# Side-chain swaps in a nanobody against a bacterial methyltransferase

The target is a bacterial methylated-DNA--[protein]-cysteine S-methyltransferase, or possibly one domain of it.

Target sequence: MILKGTKFQLKVWKYLKSIPKGELRTYSQVAIAIKKPKAVRAVANAIGKNPYAPKIPCHRVIRSDGSLGGYSGKGGINTKRKLLKLEGILL

Starting nanobody, numbered sequentially along the chain: QLQLVESGGGLVQAGGSMRLSCAASGSISGYRIGWHRQAPGKQRELVAAIFRGSTRYDDSVKGRFTISRDNTKNTVYLQMNSLKVEDTAVYYCARLNVGTDKVTYYWGQGTQVTVSS

The two are predicted to dock like this:
């Protein structure tokens, strides 16, 4: 699968692809994982622009307070919740 | 390490009421706390959740169950009214925990609720 995006978007999306089914990360944890810990808002923007949902699993990223945040795929937050439920995650 | 202890379960007749308590060994303020249940042979499911001033309920319990909390007692409650036989399950309290690299749950041991017809 060939991903198209900015260098920063690709770095974010490649990391998201590595998040195992059934696991969660926060936006801050993603920023830390790509070695850009101060870029949390830019990470959130890149995740929100993910055109490859759900193959690139942006639904596995939530806010640090445990709230879902947004979802860029069809169906919005309701689809995010359903995808997580299928993975054994109840939010 | 955080401990969650559920209590208040037992046997109740259909149509009755019961209140569950979840006592936490540490602060619950600012955390997402949920009640989940697992009926025999079924997957664990979310029943209700509370986060700050917001509550969320599964459709099967809306209008019958109420989640609340007392931050001064580090306790979360589930008031269950108009109980049905299908509400029979082990009820678990859970707190969402954000670690350094992962998000996990702290779970209680569970309390049995049995609704007889």
């Amino acid at each position: 699968m060939i991903l198209k995006g900015t260098k920063f978007q690709l770095k974010v999306w490649k990391y998201l692809k590595s998040i195992p089914k059934g696991e969660l990360r926060t936006y801050s944890q993603v920023a830390i994982a790509i070695k850009k810990p101060k870029a949390v808002r830019a990470v959130a923007n890149a995740i929100g622009k993910n055109p490859y949902a759900p193959k690139i699993p942006c639904h596995r990223v939530i806010r640090s307070d445990g709230s879902l945040g947004g979802y860029s795929g069809k169906g919005g937050i309701n689809t995010k919740r359903k995808l997580l439920k299928l993975e054994g995650i109840l939010l | 390490q955080l401990q969650l202890v559920e209590s208040g379960g037992g046997l109740v007749q259909a149509g009755g009421s019961m209140r569950l308590s979840c006592a936490a060994s540490g602060s619950i303020s600012g955390y997402r706390i949920g009640w989940h249940r697992q009926a025999p042979g079924k997957q664990r499911e979310l029943v209700a959740a509370i986060f700050r001033g917001s509550t969320r309920y599964d459709d099967s319990v809306k209008g019958r169950f109420t989640i609340s909390r007392d931050n001064t007692k580090n306790t979360v409650y589930l008031q269950m009214n108009s109980l049905k036989v299908e509400d029979t399950a082990v009820y678990y309290c859970a707190r969402l925990n954000v670690g350094t690299d992962k998000v996990t749950y702290y779970w209680g041991q569970g309390t049995q609720v049995t609704v007889s017809s």

All structures here are predicted, and every binding outcome is inferred from them rather than measured.

## Swap F51N

F51N yields a binder that is predicted to grip the target about as firmly as the starting design, our first baseline. In the binder's CDR2 loop, Phe51 rests against target Asp65, whereas the smaller, polar Asn51 only grazes target Asp65, Gly66 and Ser67. Binder Arg32 gains a backbone hydrogen bond with target Asp65 and a contact with target Leu91, which may offset the lost packing. Phe51 stays.

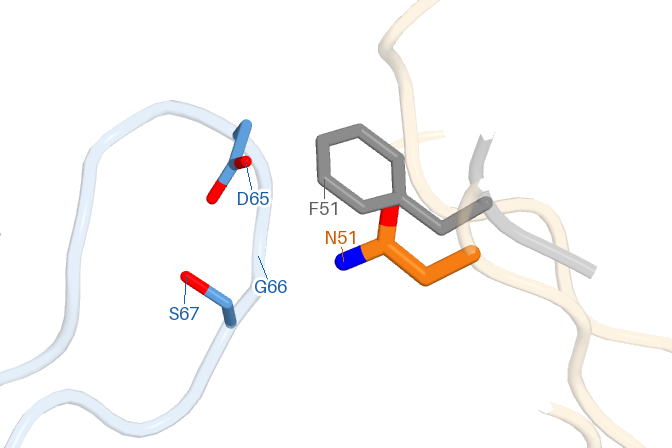
F51N beside target Asp65, Gly66 and Ser67, with the old side chain in gray, the new one in orange and target residues in blue. The close-ups each come from a single predicted structure, whose polar contacts are dashed; the text follows the consensus of the predictions, so the two can differ.

## Swap V98Q

Benchmarked against the baseline, the V98Q candidate ranks about equally for predicted binding. Val98, in the binder's CDR3 loop, touches target Thr26 and Ser64. The longer glutamine lies against target Thr26 and Gln29 and hydrogen-bonds to Thr26. A polar group must shed water to make such a bond, so the exchange may simply break even. The baseline keeps valine.

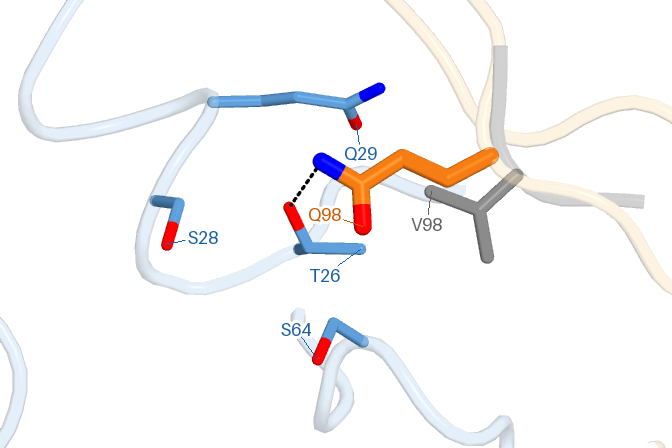
V98Q with target Thr26, Ser28, Gln29 and Ser64.

## Swap L96E

With L96E, the binder's predicted affinity falls far below that of the baseline. Leu96 in CDR3 lies against target Gly66, where the lack of a side chain allows a close approach to the backbone. The glutamate candidate cannot be placed reliably, so its contacts offer no explanation. Burying a charge where a hydrophobic group sat is a plausible cost, and the swap is dropped.

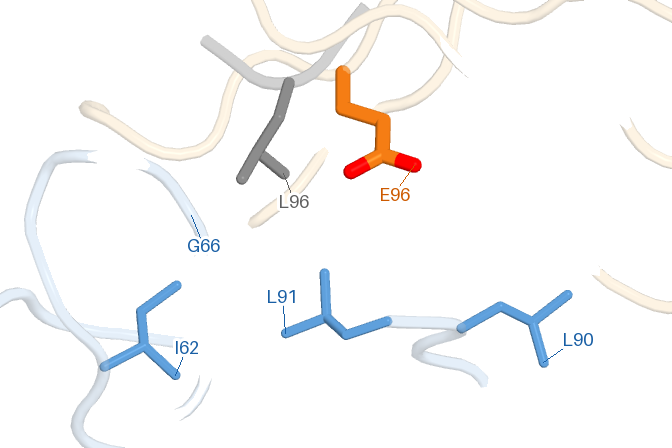
L96E with target Ile62, Gly66, Leu90 and Leu91.

## Swap F51L

F51L leaves the binder's modelled hold on the target far tighter than the baseline's. Where Phe51 meets only target Asp65, Leu51 fits against both Asp65 and Ser67, suggesting that a branched aliphatic group suits this loop better than a flat ring.

Binder Arg32 also gains its backbone bond with target Asp65 and its contact with target Leu91. Both appear with F51N too, without a net benefit, so leucine's own fit is the likelier cause. This candidate becomes the baseline.

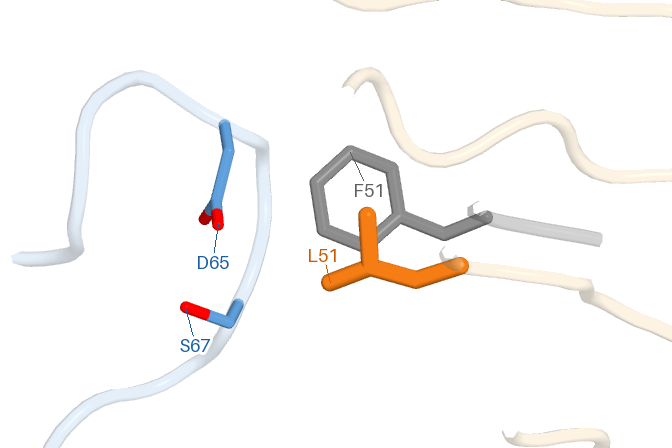
F51L with target Asp65 and Ser67.

## Swap D101H

D101H gives a binder expected to grip about as firmly as the new baseline. This CDR3 position hydrogen-bonds to target Arg25 through its backbone, and histidine does so just as aspartate does. Neither removing the negative charge nor losing a contact between binder Leu46 and target Leu91 appears to matter much. Asp101 is retained.

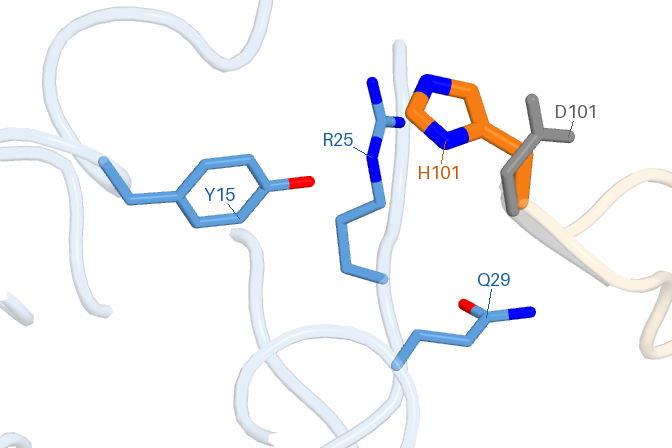
D101H with target Tyr15, Arg25 and Gln29.

## Swap L51H

Set against the baseline, the L51H candidate ranks lower for predicted binding. Histidine stays against target Asp65 and adds a hydrogen bond to it, and binder Tyr31 now reaches that aspartate too. However, leucine's contact with target Ser67 disappears. Spanning both target residues seems to be worth more than the added polar bond, and Leu51 stays.

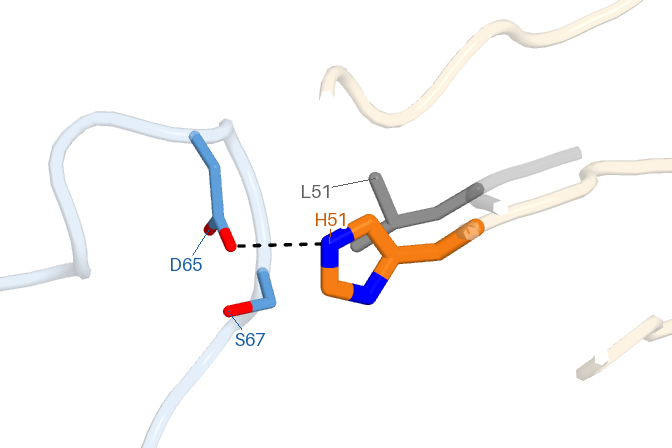
L51H with target Asp65 and Ser67.

## Swap Y105F

When Y105F modifies the binder, its computed affinity rises above the baseline's. Tyr105 in CDR3 hydrogen-bonds to the backbone of target Leu90. Phenylalanine lacks the hydroxyl and instead settles among target Leu24, Ile89 and Leu91, while binder Leu96 trades target Leu91 for Ile62.

These target side chains are all hydrophobic, so a wholly nonpolar ring probably gains more from burial than the hydroxyl gains from its bond. Y105F joins F51L in the baseline.

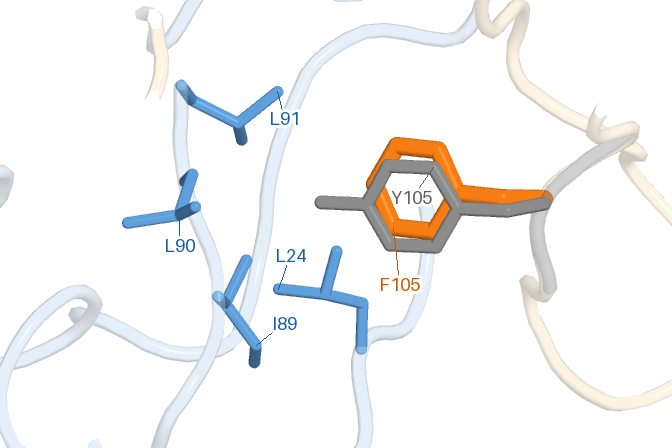
Y105F with target Leu24, Ile89, Leu90 and Leu91.

## Swap L96M

L96M leaves the predicted hold looser than the baseline's. Leucine touches target Ile62 and Gly66, while methionine keeps Gly66 but exchanges Ile62 for Asp65. Binder Arg32 loses its backbone bond with target Asp65 and its contact with Gly66, and binder Leu51 parts from target Ser67. The longer, unbranched chain may unsettle its neighbors, despite a new bond from binder Arg56 to the backbone of target Leu91. Leucine is kept.

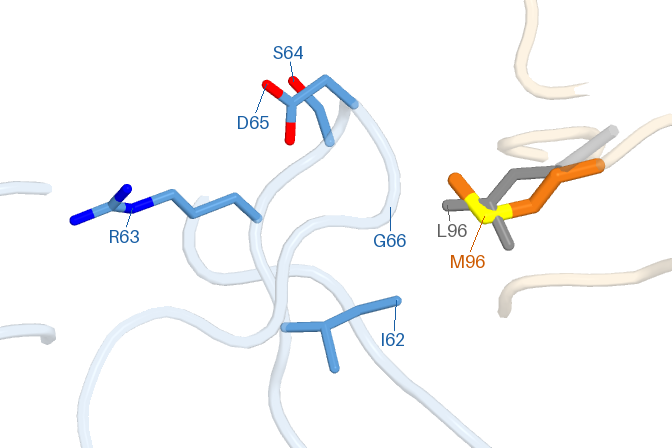
L96M with the target stretch from Ile62 to Gly66.

## Swap L51S

L51S produces a binder predicted to grip less firmly than the baseline. The short serine merely brushes target Asp65, where leucine covers both Asp65 and Ser67. Binder Arg32 also loses its backbone bond with target Asp65, and binder Leu96 comes away from target Ile62 and Gly66. Leucine's bulk may therefore help seat this whole target loop, and the baseline stands.

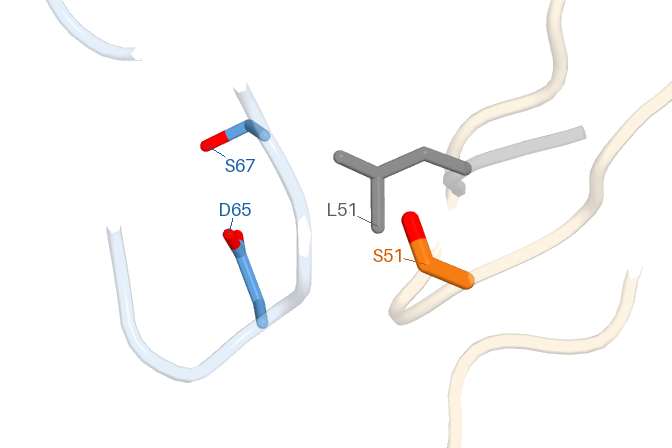
L51S with target Asp65 and Ser67.

## Swap V103F

Compared with the baseline, the V103F candidate ranks far lower for computed binding. Val103 in CDR3 lies against target Leu24 and Arg25, and its backbone hydrogen-bonds to that of Leu24. Phenylalanine additionally reaches target Thr26 and Ile62, but loses the backbone bond.

Binder Thr100 gains a bond to target Gln29, yet binder Arg32 separates from target Asp65 and Gly66, and binder Leu96 from target Ile62. The ring probably acts as a wedge, making its own contacts at the expense of others. The swap is discarded.

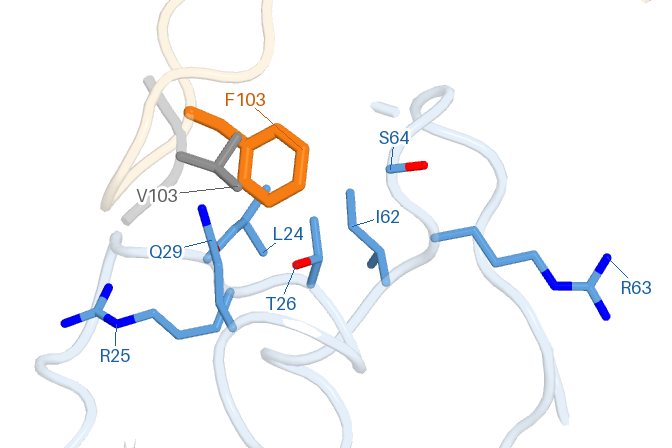
V103F with target Leu24, Arg25, Thr26, Gln29 and Ile62 among the residues drawn.

## Swap V103T

Through V103T, the binder's predicted affinity rises over the baseline's. Threonine has nearly valine's shape, with a hydroxyl in place of a methyl. It preserves the backbone bond and the packing with target Leu24, gives up the contact with target Arg25, and hydrogen-bonds to target Gln29. The likely advantage is a polar bond added without extra bulk. The baseline now carries F51L, Y105F and V103T.

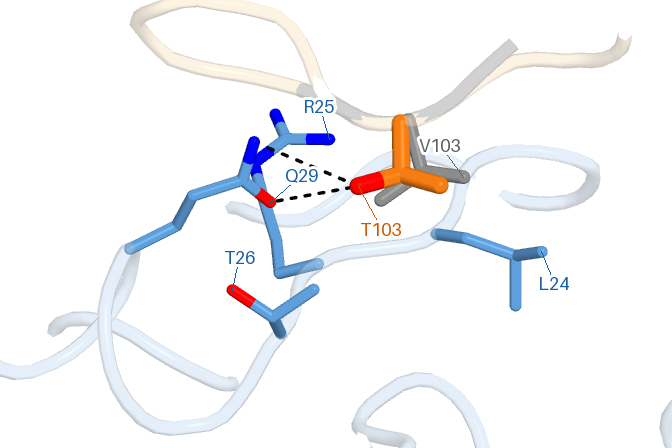
V103T with target Leu24, Arg25, Thr26 and Gln29.

## Swap L96Y

L96Y makes the modelled hold far looser than the baseline's. Tyrosine retains leucine's contacts with target Ile62 and Gly66, adds target Ser64 and Asp65, and hydrogen-bonds to the backbone of target Arg63. These contacts do not explain the loss. Crowding by the large ring is one possibility, and the lesson is that touching more of the target need not improve a prediction. Leu96 remains.

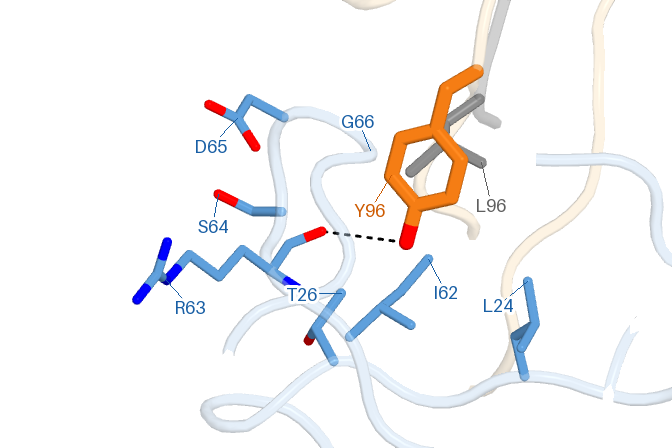
L96Y with target Leu24, Thr26 and the stretch from Ile62 to Gly66.

## Swap T103H

T103H yields a binder expected to grip far less firmly than the baseline. Threonine's bonds to target Leu24 and Gln29 vanish, and histidine finds no consistent partner. The binder also sits differently: its Val98 moves from target Ser64 toward Leu24 and Arg25, and its Leu96 from target Ile62 to Leu91. As with phenylalanine, a ring seems too bulky to let the backbones pair. Thr103 is kept.

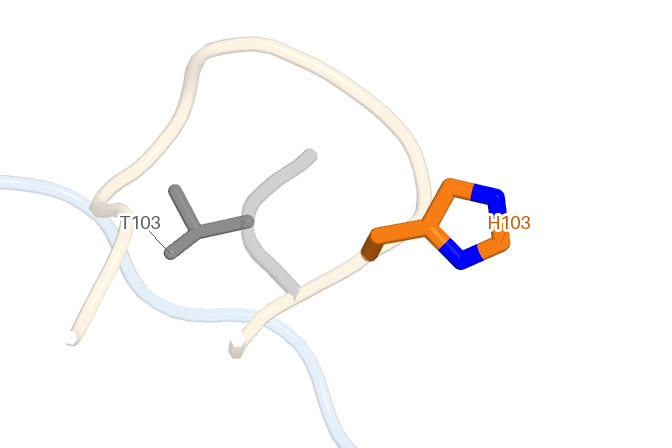
T103H, with the old binder laid onto the new pose and no target residue close enough to draw.

## Swap D101W

Benchmarked against the baseline, the D101W candidate ranks about level for predicted binding. The backbone bond to target Arg25 survives, although binder Val98 loses touch with target Ser64. Even a side chain as large as tryptophan adds no contact here, which supports the idea that this position works through its main chain. The swap is not carried forward.

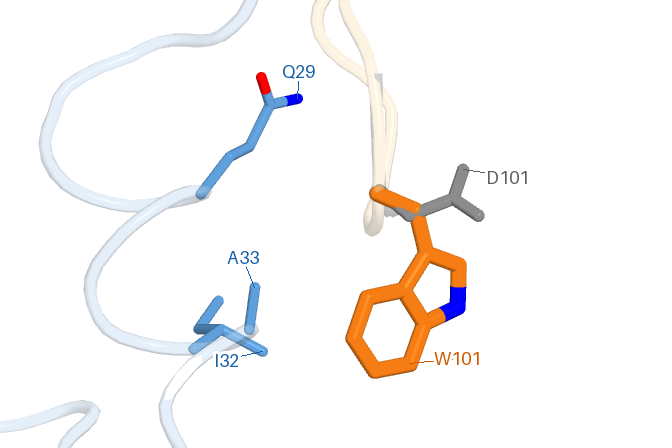
D101W with target Gln29, Ile32 and Ala33.

## Swap L51N

With L51N, the binder's computed affinity falls below the baseline's. Asparagine is close to leucine in size but polar, and it only skims target Asp65, Gly66 and Ser67, probably forfeiting leucine's snug fit against Asp65 and Ser67. The same residue is neutral as a replacement for phenylalanine, a reminder that an outcome depends on what is being replaced. Leu51 stays.

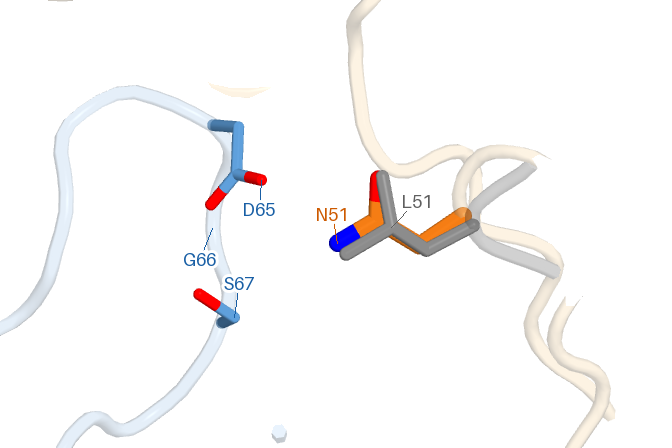
L51N with target Asp65, Gly66 and Ser67.

## Swap L51M

L51M loosens the binder's predicted hold relative to the baseline. Methionine replaces leucine's close packing with glancing contact along target Asp65, Gly66 and Ser67. Target Asp65 loses both its backbone bond with binder Arg32 and its salt bridge with binder Arg52, and binder Leu96 leaves target Ile62. Being hydrophobic is apparently not enough here without leucine's compact, branched shape. The baseline is unchanged.

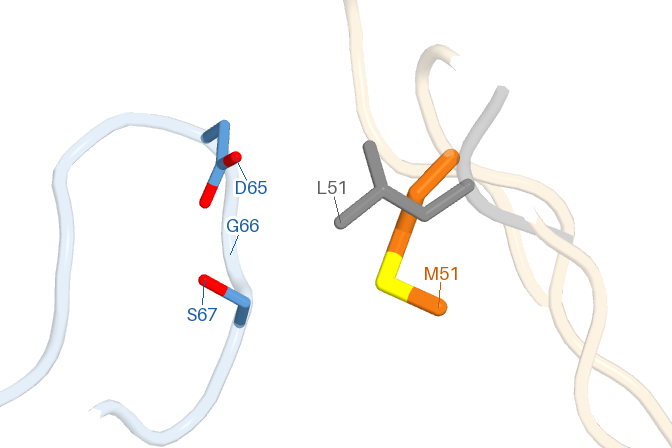
L51M with target Asp65, Gly66 and Ser67.

## Swap R32K

R32K gives a binder predicted to grip about as firmly as the baseline. At this CDR1 position, lysine preserves the backbone bond with target Asp65 and the contact with target Gly66. It loses arginine's contact with target Leu91 and brings its positive charge near target Arg81, with no evident penalty. The shared contacts may be the ones that count, and Arg32 is retained.

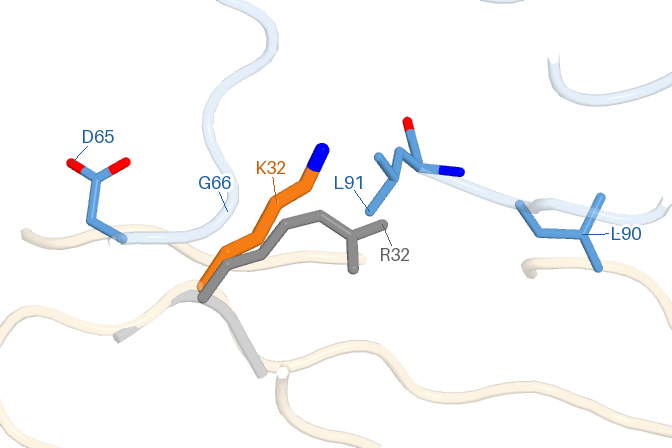
R32K with target Asp65, Gly66, Leu90 and Leu91.

## Swap D101I

Set against the baseline, the D101I candidate ranks about the same for modelled binding. Isoleucine makes the same backbone bond to target Arg25 as aspartate. Acidic, aromatic and aliphatic residues thus fare alike here, as expected if the side chain contributes little. Asp101 stays.

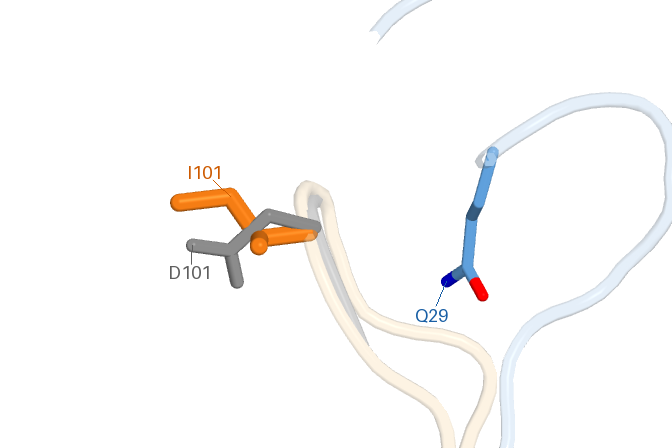
D101I with target Gln29.

## Swap V98I

When V98I modifies the binder, its predicted affinity holds roughly steady against the baseline. Isoleucine rests against target Thr26 and Ser64 just as valine does, and its extra carbon finds no new partner. Together with the glutamine candidate, this suggests a position with spare room but little reward for filling it. Val98 is kept.

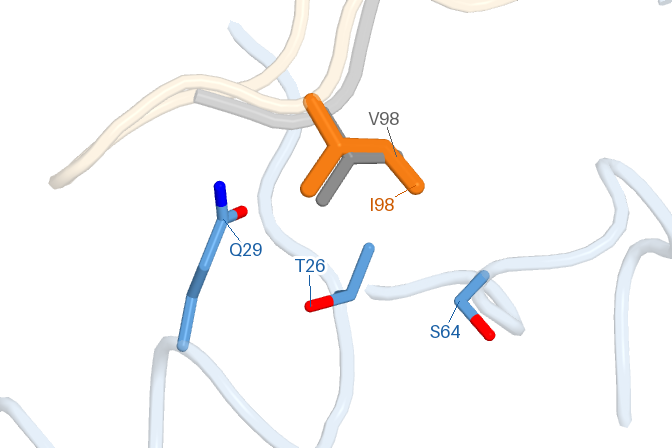
V98I with target Thr26, Gln29 and Ser64.

## The design carrying F51L, V103T and Y105F

The best design overall combines F51L, V103T and Y105F. Its predicted binding is far better than that of the starting nanobody, and its interface is modelled with confidence.

Final sequence: QLQLVESGGGLVQAGGSMRLSCAASGSISGYRIGWHRQAPGKQRELVAAILRGSTRYDDSVKGRFTISRDNTKNTVYLQMNSLKVEDTAVYYCARLNVGTDKTTFYWGQGTQVTVSS

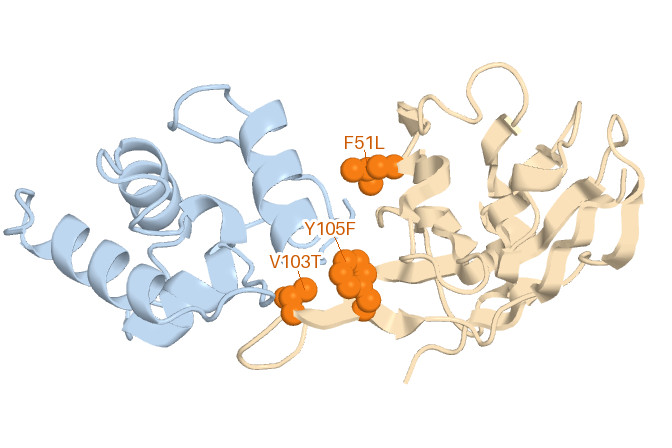
The whole final complex, with the target in pale blue, the binder in pale orange and the side chains that differ from the start as orange spheres.

## What this target wants from a binder

Along the target loop from Ile62 to Ser67, the predictions favor leucine at binder positions 51 and 96. Leu51 spans target Asp65 and Ser67 and outperforms phenylalanine, histidine, serine, asparagine and methionine. Leu96 meets target Ile62 and Gly66, where methionine fares worse and glutamate and tyrosine far worse. Binder Arg32, for which lysine can stand in, adds a backbone bond to target Asp65, and binder Arg52 adds a salt bridge whose worth is not tested separately.

Around target Leu24, the predictions favor a small, branched residue at binder position 103 that lets the backbones pair, preferably threonine, which also bonds to target Gln29. At binder position 105 they favor phenylalanine over tyrosine, against the hydrophobic patch of target Leu24, Ile89 and Leu91. Binder positions 98 and 101 tolerate every swap tried but reward none.

The changes to avoid are rings at binder positions 51, 96 and 103, a negative charge at 96, and polar or unbranched replacements for either leucine. Overall, the predictions favor side chains that fit closely while preserving the backbone hydrogen bonds and neighboring contacts already in place.